Fitting a nanobody to phosphoribosylglycinamide formyltransferase

A surface that mixes oily and polar groups sets a binder two tasks: covering the oily ones closely, and replacing the hydrogen bonds that the polar ones lose when water is pushed out. The site considered here, on phosphoribosylglycinamide formyltransferase from Bacteroidota, is such a surface. It is mostly helical, with phenylalanine, alanine and valine among polar and charged residues, and a histidine on a loop.

Target sequence: MATPMPRNIKVHLAIFASGGGSNAQQICSYFSHHPWIDISLIVTNNPNAGVLKVADAFGIPSCVLSKEKRSDKEYMFTLLKQHHVDYIILAGYLLLIPDWLIARFHNKILNIHPSLLPKYGGKGMYGHHVHQAVYDHRDAISGMTIHVVNEEFDKGEILFQKSVAITEDMMPNDIASAVLRLEHRFYSEVIEKYITSHQ

Starting nanobody: QVQLVESGGGLVQAGGSLRLSCTASGRTSSIKVMAWFRQAPGKEREFLATVNWSGGTTYYMDSVKGRFTISRDKGKNTVYLQMDSLKPEDTAVYYCTAIAYDGLRKKYWGQGTQVTVSS

Here is the predicted structure of the unmutated complex.
Amino acid sequence: MATPMPRNIKVHLAIFASGGGSNAQQICSYFSHHPWIDISLIVTNNPNAGVLKVADAFGIPSCVLSKEKRSDKEYMFTLLKQHHVDYIILAGYLLLIPDWLIARFHNKILNIHPSLLPKYGGKGMYGHHVHQAVYDHRDAISGMTIHVVNEEFDKGEILFQKSVAITEDMMPNDIASAVLRLEHRFYSEVIEKYITSHQ
Amino acid sequence: QVQLVESGGGLVQAGGSLRLSCTASGRTSSIKVMAWFRQAPGKEREFLATVNWSGGTTYYMDSVKGRFTISRDKGKNTVYLQMDSLKPEDTAVYYCTAIAYDGLRKKYWGQGTQVTVSS
């Protein structure tokens, strides 16, 4: 019989995102009927974020957090506990993760950065700024890094990196698109492998 | 508990159209979304489209956007997949799915219905 039966969910993920959420879309589709991993919450700091439409279409609870609420330790712990969150997946989340949240979710917060870290990491290096820097420096390669989040920006354990060649005719938007394709191809698979190995 | 039964599969020529239906029964009031997947022989299961049950918000994978349309009829507890401009590559077993929420999210699958697109 090929018909699957309902299964107990063992691991719950929250996705934190600030924008349109193309990585969040990919993660939601990848895990949407995963037998034991579930996306149980989407969190954003932006009430106009496109990721809210993703949450609605996939039937995932969402929360828009003001600066006051996302800085409130007790509020955040209560919210995440209510949704049974075991791991936090950053997918275009543009704000720093507080030290108390990193401590509570020790080795359970993952991020994706659109460069080959340590290159173009650190404060201010996000989104188009990274690809502009690759273009300005005439780098022959770029790529992405998936890593564990710790208290130092972009310096947690690297889980996976993948490179892509940058040709002379590529503009910053072309570089961004090439890197984003790597992100969509690998982030969900790396998330799954990491969680599986830590069960 | 939710049970899902697909219907409407069959043989169709390339360029043709087919409409799949999936009716939910049991504790259907807890359903939050319904979705369609497919699995071609020798390939991994592929997510296609989803619809929010109450508000009707949809999302489509790029591979089917513009050719496939997901819709629902809440009164009949039924989700549909209208498939237009069918290609031989669309040959697969098509699965209806539901996510229900009663404290925690529960995931349900139908038994699948075969769609075969001949050239």
């Amino acid at each position: 019989m090929a018909t699957p039966m309902p299964r107990n969910i063992k691991v719950h993920l929250a996705i934190f995102a600030s924008g349109g959420g193309s990585n969040a879309q990919q993660i939601c589709s990848y895990f949407s009927h995963h037998p034991w991993i579930d996306i149980s919450l989407i969190v954003t700091n932006n009430p106009n974020a496109g990721v809210l439409k993703v949450a609605d279409a996939f039937g995932i609870p969402s929360c828009v957090l003001s600066k006051e609420k996302r800085s409130d330790k007790e509020y955040m712990f209560t919210l995440l506990k209510q949704h049974h969150v075991d791991y936090i997946i950053l997918a275009g989340y543009l704000l720093l993760i507080p030290d108390w949240l990193i401590a509570r979710f020790h080795n359970k917060i993952l991020n994706i950065h659109p460069s080959l870290l340590p290159k173009y990491g650190g404060k201010g290096m996000y989104g188009h700024h990274v690809h502009q820097a690759v273009y300005d420096h005439r780098d022959a390669i770029s790529g992405m890094t998936i890593h564990v989040v710790n208290e130092e920006f972009d310096k947690g354990e690297i889980l996976f990196q993948k490179s892509v060649a940058i040709t002379e005719d590529m503009m910053p938007n072309d570089i961004a698109s090439a890197v984003l394709r790597l992100e969509h191809r690998f982030y969900s698979e790396v998330i799954e492998k990491y969680i599986t190995s830590h069960q | 508990q939710v049970q899902l039964v697909e219907s409407g599969g069959g043989l169709v020529q390339a360029g043709g159209s087919l409409r799949l239906s999936c009716t939910a029964s049991g504790r259907t009031s807890s359903i939050k979304v319904m979705a369609w997947f497919r699995q071609a022989p020798g390939k991994e299961r592929e997510f296609l489209a989803t619809v929010n049950w109450s508000g009707g918000t949809t999302y489509y994978m790029d591979s089917v956007k513009g050719r496939f349309t997901i819709s629902r009829d809440k009164g009949k507890n039924t989700v549909y997949l209208q498939m237009d401009s069918l290609k031989p590559e669309d040959t697969a077993v098509y699965y209806c799915t539901a996510i229900a929420y009663d404290g925690l999210r529960k995931k349900y699958w139908g038994q699948g219905t075969q769609v075969t697109v001949s050239s």

Residues are numbered sequentially along each chain, not by an antibody scheme. All structures are computed, and each gain or loss in binding reflects how a prediction model rates the interface, not a measurement. Each mutant is made from and compared with the parent, the best design so far. Changes always refer to the nanobody.

Mutant 1. Y to Q at position 59, with R to P at position 105, is predicted to impair binding severely. In the parent, Y59 of CDR2 rests on target Q25 and F58, while R105 of CDR3 forms a salt bridge with target D38 and hydrogen-bonds to the target's G59 backbone. The mutant has no reliable pose. Losing an aromatic surface, losing a charge or stiffening the loop could each be responsible.

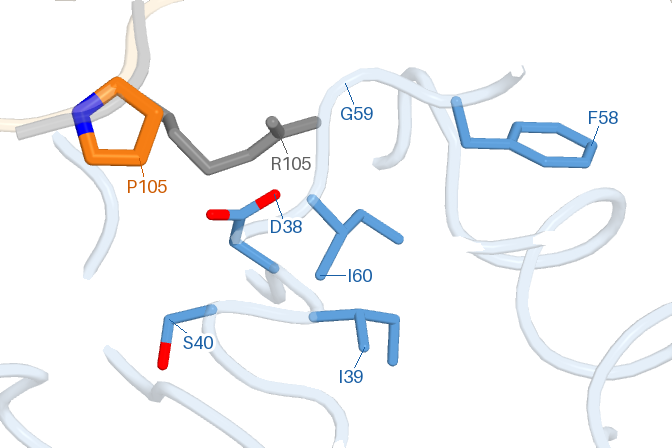
R to P at position 105, overlaid on the parent's pose near target D38 and G59, with the old side chain gray, the new one orange and target residues blue. Throughout, dashed lines are the polar contacts of just the one model drawn; only those that persist from model to model count as bonds in the text.

Mutant 2. T to P at position 58 and A to Q at position 98 together underperform in silico. The old residues only graze target A57 and H33, respectively; P58 loses steady contact and Q98 adds nothing. The pose shifts, and the binder's N52 and T57 lose hydrogen bonds to target D56. Proline may distort CDR2, though its effect is not isolated.

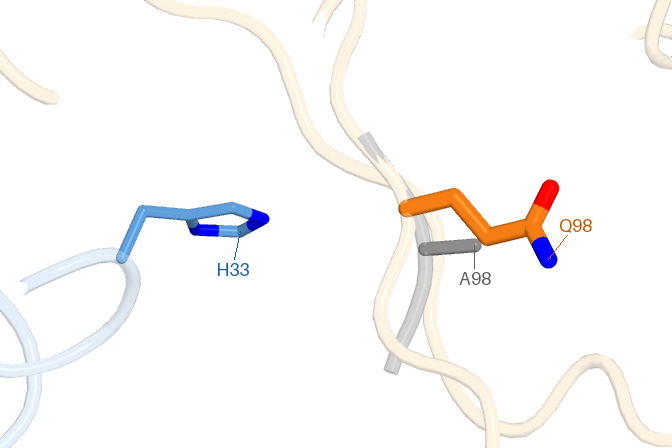
A to Q at position 98, beside target H33.

Mutant 3. V to Q at position 51, paired with L to G at position 104, is predicted to be harmless but no improvement. Position 51 in CDR2 just brushes target A57 with either residue, and position 104 in CDR3 makes no lasting contact. Such marginal involvement probably explains the tolerance, and the parent stays.

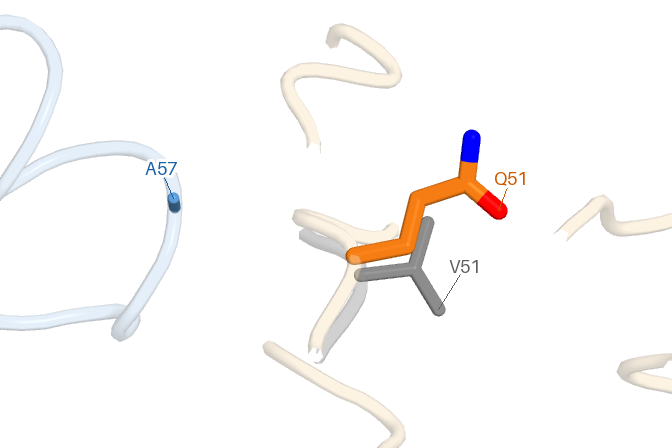
V to Q at position 51, beside target A57.

Mutant 4. Changing T to D at position 50 and T to G at position 57 is expected to hurt badly. The parent's T50 hydrogen-bonds to the backbone of target A57 and lies against A57 and F58; its T57 hydrogen-bonds to target D56. No dependable pose remains. Plausibly, aspartate is costly to bury on a nonpolar patch, while glycine has no hydroxyl to offer D56.

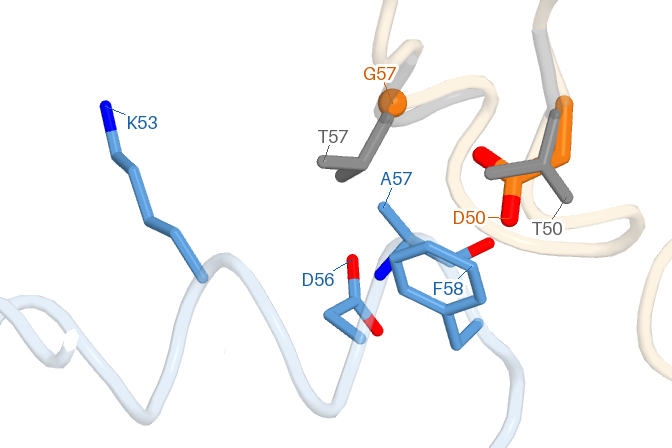
T to D at position 50 and T to G at position 57, overlaid on the parent's pose near target D56, A57 and F58.

Mutant 5. Y to L at position 59, with I to V at position 99, is predicted to improve binding. Where the binder's tyrosine met target Q25 and F58, leucine also reaches V54 and A57, suggesting that a branched aliphatic group suits this nonpolar patch. In CDR3, I99 pressed on target H33, whereas V99 only skims S32 and H33. Credit belongs to the pair, and this mutant becomes the parent.

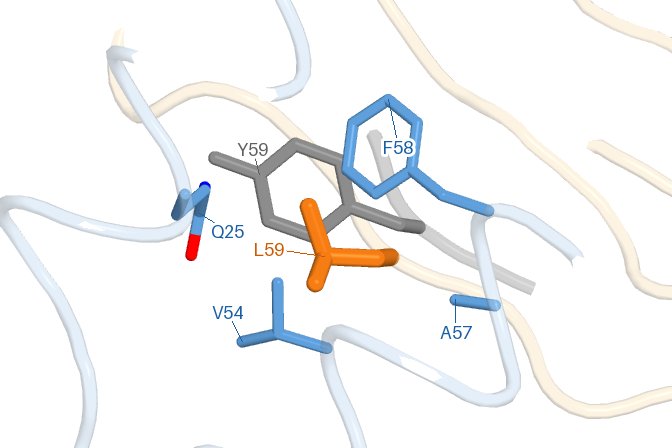
Y to L at position 59, among target Q25, V54, A57 and F58.

Mutant 6. T to H at position 50 and T to L at position 97 underperform sharply in silico. They remove the hydroxyls of T50, which bonds to the target's A57 backbone, and T97 in CDR3, which bonds to and lies against target H33. No convincing pose emerges. Both replacements are larger, so crowding may compound the loss.

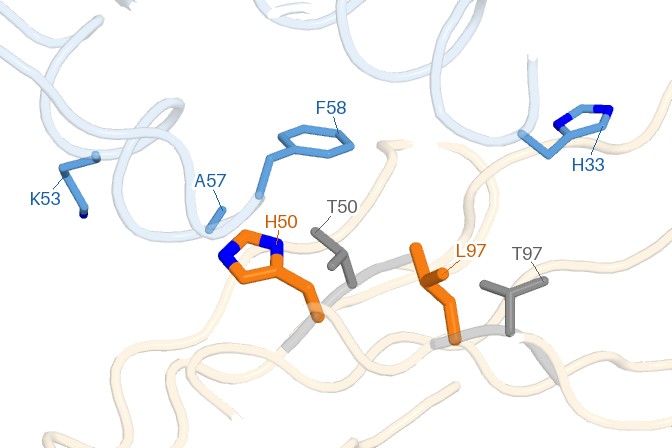
T to H at position 50 and T to L at position 97, with target H33, A57 and F58.

Mutant 7. A to I at position 98, together with Y to P at position 108, is expected to help. Position 98 keeps its backbone hydrogen bond to target H33, and P108 gives up the tyrosine's faint touch there. The gains lie elsewhere: the binder's K32, V33 and V99 settle against target G59, A57 and S32, respectively, although its R105 loses the salt bridge to target D38. Branched isoleucine and rigid proline may reshape CDR3 favorably. Both changes pass into the new parent.

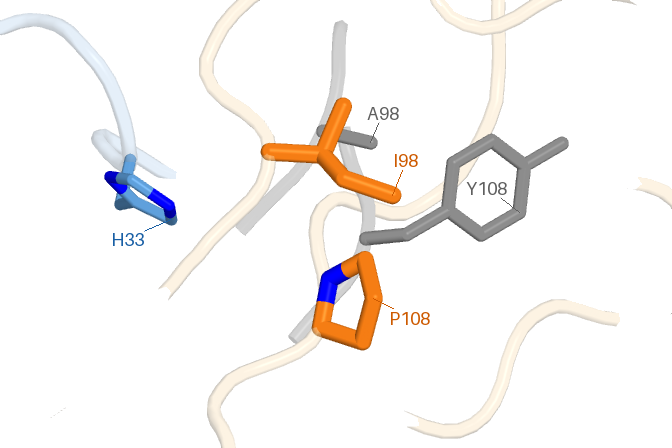
A to I at position 98 and Y to P at position 108, near target H33.

Mutant 8. V to K at position 99 plus A to G at position 100 is predicted to be harmful. V99 sat against target S32, but lysine only grazes target I39, F58, G59 and I60. Glycine loses the alanine's light contact with target F58 and G59, and the binder's K107 no longer bonds to the target's S32 backbone. A looser CDR3 is one possible explanation.

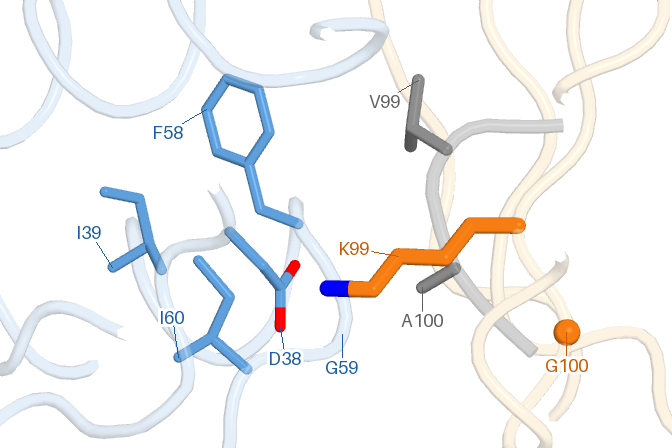
V to K at position 99 and A to G at position 100, with the parent overlaid on the new pose near target I39, F58, G59 and I60.

Mutant 9. T to S at position 58 and K to E at position 107 are expected to hurt substantially. Position 58 stays peripheral. The parent's K107 bonds to the backbone of target S32 and packs against H33, while glutamate makes only a bond from its own backbone to H33. A carboxylate cannot donate a hydrogen bond as lysine does, which may matter here. The binder's T50 also loses its bond to target A57.

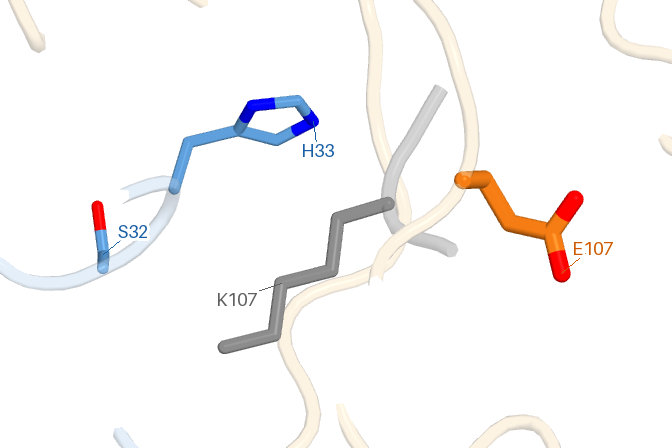
K to E at position 107, beside target S32 and H33.

Mutant 10. With V to Y at position 99 and K to T at position 107, predicted binding falls steeply. Tyrosine extends valine's contact, hydrogen-bonding to target S32 and also covering H33 and F58. However, T107 hardly reaches target H33 and lacks lysine's bond to S32, and the binder's I98 loses its backbone bond to H33. The added contacts apparently cannot offset these losses.

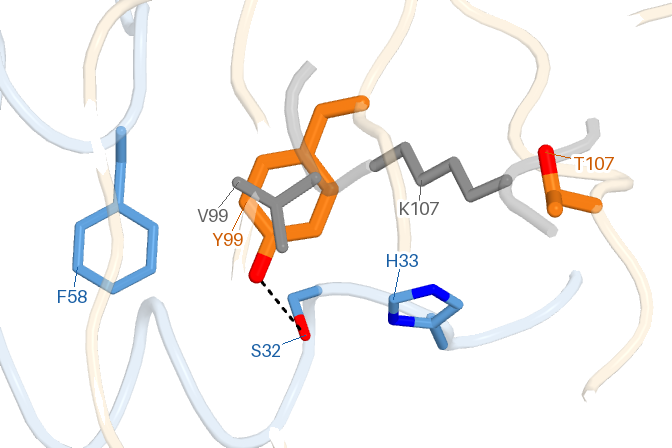
V to Y at position 99 and K to T at position 107, with target S32, H33 and F58.

Mutant 11. V to L at position 33 in CDR1, combined with T to I at position 50, is predicted to impair binding greatly. L33 keeps valine's contact with target F58 but not A57. I50 still covers both, yet cannot make threonine's bond to the A57 backbone, and the binder's N52 loses a bond to target D56. Nonpolar contact alone seems insufficient at position 50, though the leucine may share the blame.

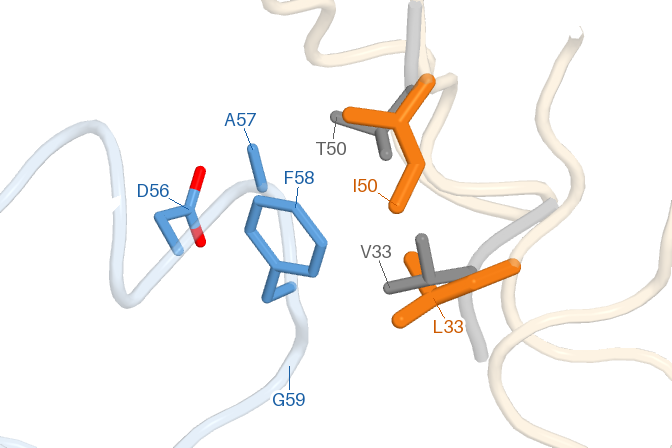
V to L at position 33 and T to I at position 50, with target D56, A57 and F58.

Mutant 12. V to T at position 33 and V to K at position 99 leave predicted binding about level, so the parent is kept. T33 holds target F58 but releases A57. K99 trades contact with target S32 for a hydrogen bond to the F58 backbone, perhaps compensating for bonds that the binder's T97, I98 and K107 lose around target S32 and H33. Lysine at 99 therefore cannot by itself explain mutant 8.

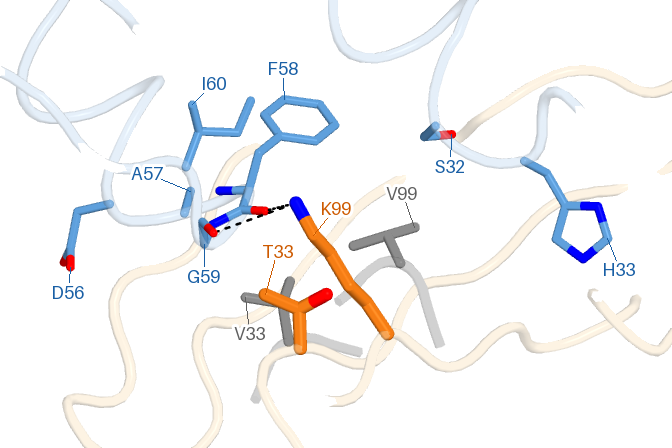
V to T at position 33 and V to K at position 99, with target S32, H33, A57 and F58.

Mutant 13. T to A at position 58, with T to P at position 97, underperforms in silico. Alanine brushes target K53 and A57 just as threonine did. P97 still leans on target H33 but lacks the hydroxyl that bonded to it, and neighboring I98 in the binder loses its backbone bond too. Poorer hydrogen bonding to this histidine is a likely contributor.

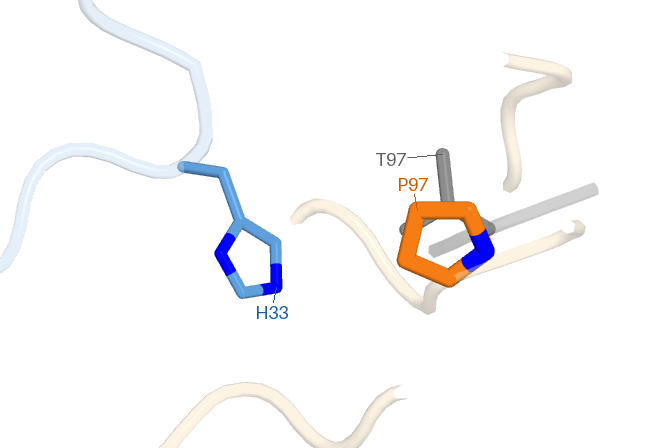
T to P at position 97, beside target H33.

Mutant 14. T to W at position 58 and P to Q at position 108 are predicted to be very harmful. Despite its size, tryptophan still only skims target K53 and A57; glutamine gains a faint touch on H33. The binder's R105 regains its salt bridge to target D38, but its K32 and V33 leave target G59 and A57, and its T97 loses the bond to H33. This partly reverses the rearrangement of mutant 7, consistent with P108 shaping the loop.

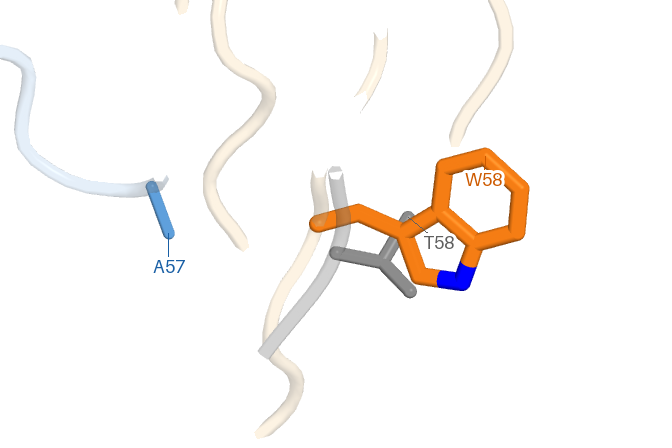
T to W at position 58, near target A57.

Mutant 15. T to E at position 57 plus V to G at position 99 is expected to hurt severely. The parent's T57 lies against target K53, D56 and A57 and bonds to D56, while its V99 rests on target S32. The mutant yields no trustworthy pose. Glutamate could be repelled by D56, and glycine could leave CDR3 too flexible.

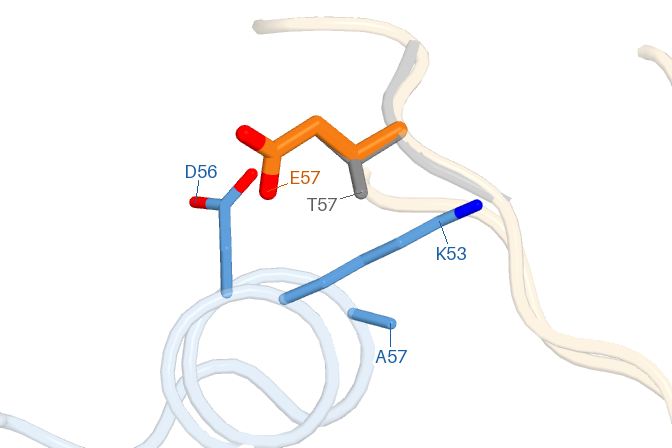
T to E at position 57, overlaid on the parent's pose near target K53, D56 and A57.

Mutant 16. K to Y at position 32 and I to A at position 98 underperform by a wide margin in silico. In the parent, K32 of CDR1 lies on target G59 and the I98 backbone bonds to target H33. The mutant cannot be placed with confidence, so it is unclear whether the bulky ring, the smaller alanine or both are at fault.

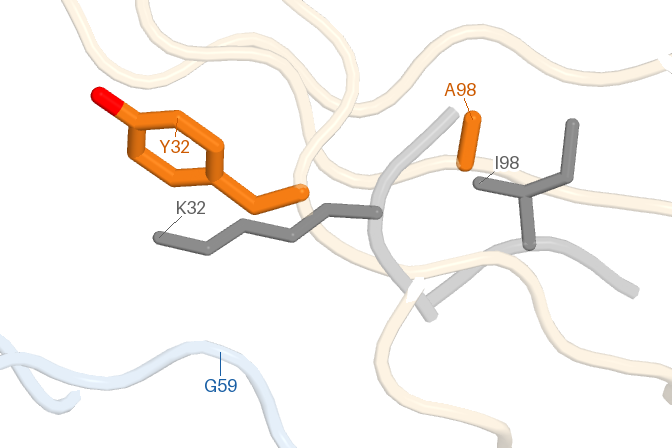
K to Y at position 32 and I to A at position 98, with target G59.

Mutant 17. I to A at position 98, now with V to L at position 99, is predicted to impair binding. A98 loses the backbone bond to target H33, and L99 exchanges firm contact with target S32 for glancing touches on S32, H33 and F58. Alanine made that bond in an earlier parent, so the loss probably reflects how the whole loop sits.

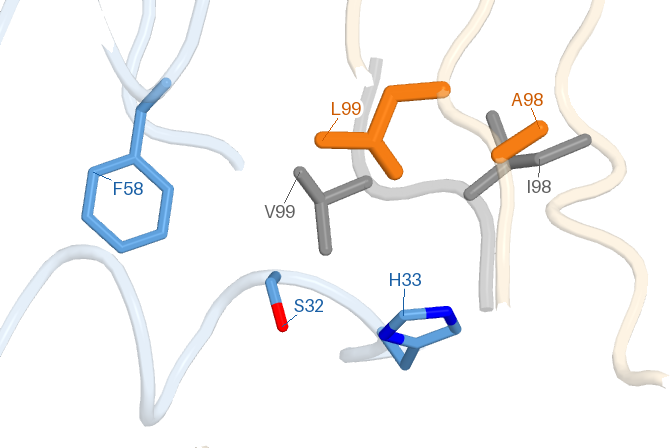
I to A at position 98 and V to L at position 99, with target S32, H33 and F58.

Mutant 18. V to I at position 33 and L to Y at position 59 are predicted to be harmless, without any gain. I33 retains target F58 but drops A57. Y59 keeps leucine's contacts with target Q25, V54 and A57 and swaps F58 for K53, while the binder's N52 loses its bonds to target D56. Leucine thus appears dispensable in this setting, and the parent stands.

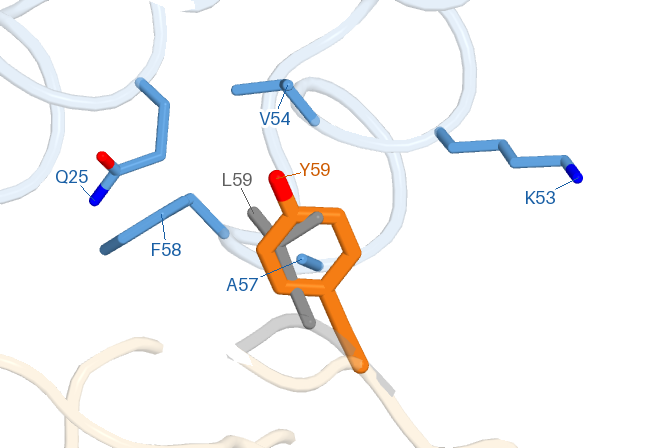
L to Y at position 59, among target Q25, K53, V54, A57 and F58.

The best design is mutant 7, which outperforms the start in silico and has a confidently predicted interface. It carries Y to L at position 59, A to I at position 98, I to V at position 99 and Y to P at position 108.

Final nanobody: QVQLVESGGGLVQAGGSLRLSCTASGRTSSIKVMAWFRQAPGKEREFLATVNWSGGTTLYMDSVKGRFTISRDKGKNTVYLQMDSLKPEDTAVYYCTIVAYDGLRKKPWGQGTQVTVSS

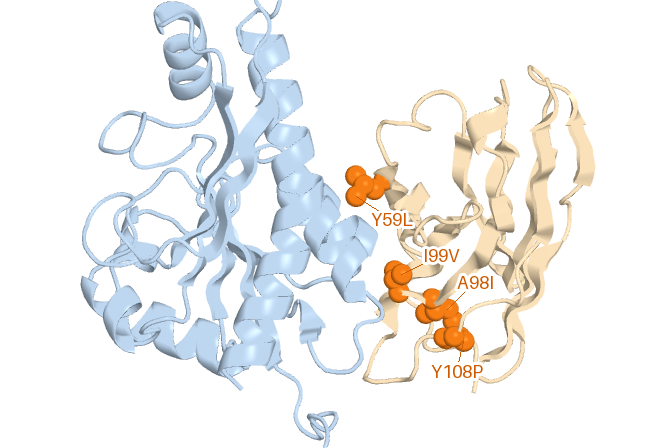
The final complex, with the target pale blue, the binder pale orange and side chains that differ from the start as orange spheres.

The predictions favor a binder that grips two regions, though paired changes make each single-position preference an inference. The first, around target D56, A57 and F58, takes nonpolar cover edged with hydrogen bonds. Binder position 33 accepts valine, threonine or isoleucine, position 59 accepts leucine or tyrosine, and framework F47 lies on target S29 and F58. Small hydroxyl-bearing threonines suit binder positions 50 and 57, bonding to the target's A57 backbone and to D56, which the binder's N52 also engages.

The second region, target S32 and H33, favors a threonine at binder position 97, a long hydrogen-bond donor such as lysine at 107 and the framework's aromatic W109. The binder's I98 and P108 seem to position this loop, with compact V99 against target S32. The salt bridge to target D38 appears expendable.

The predictions argue against acidic residues at binder positions 50, 57 and 107, against losing the hydroxyls at 50, 57 and 97, and against adding bulk merely to make more contact.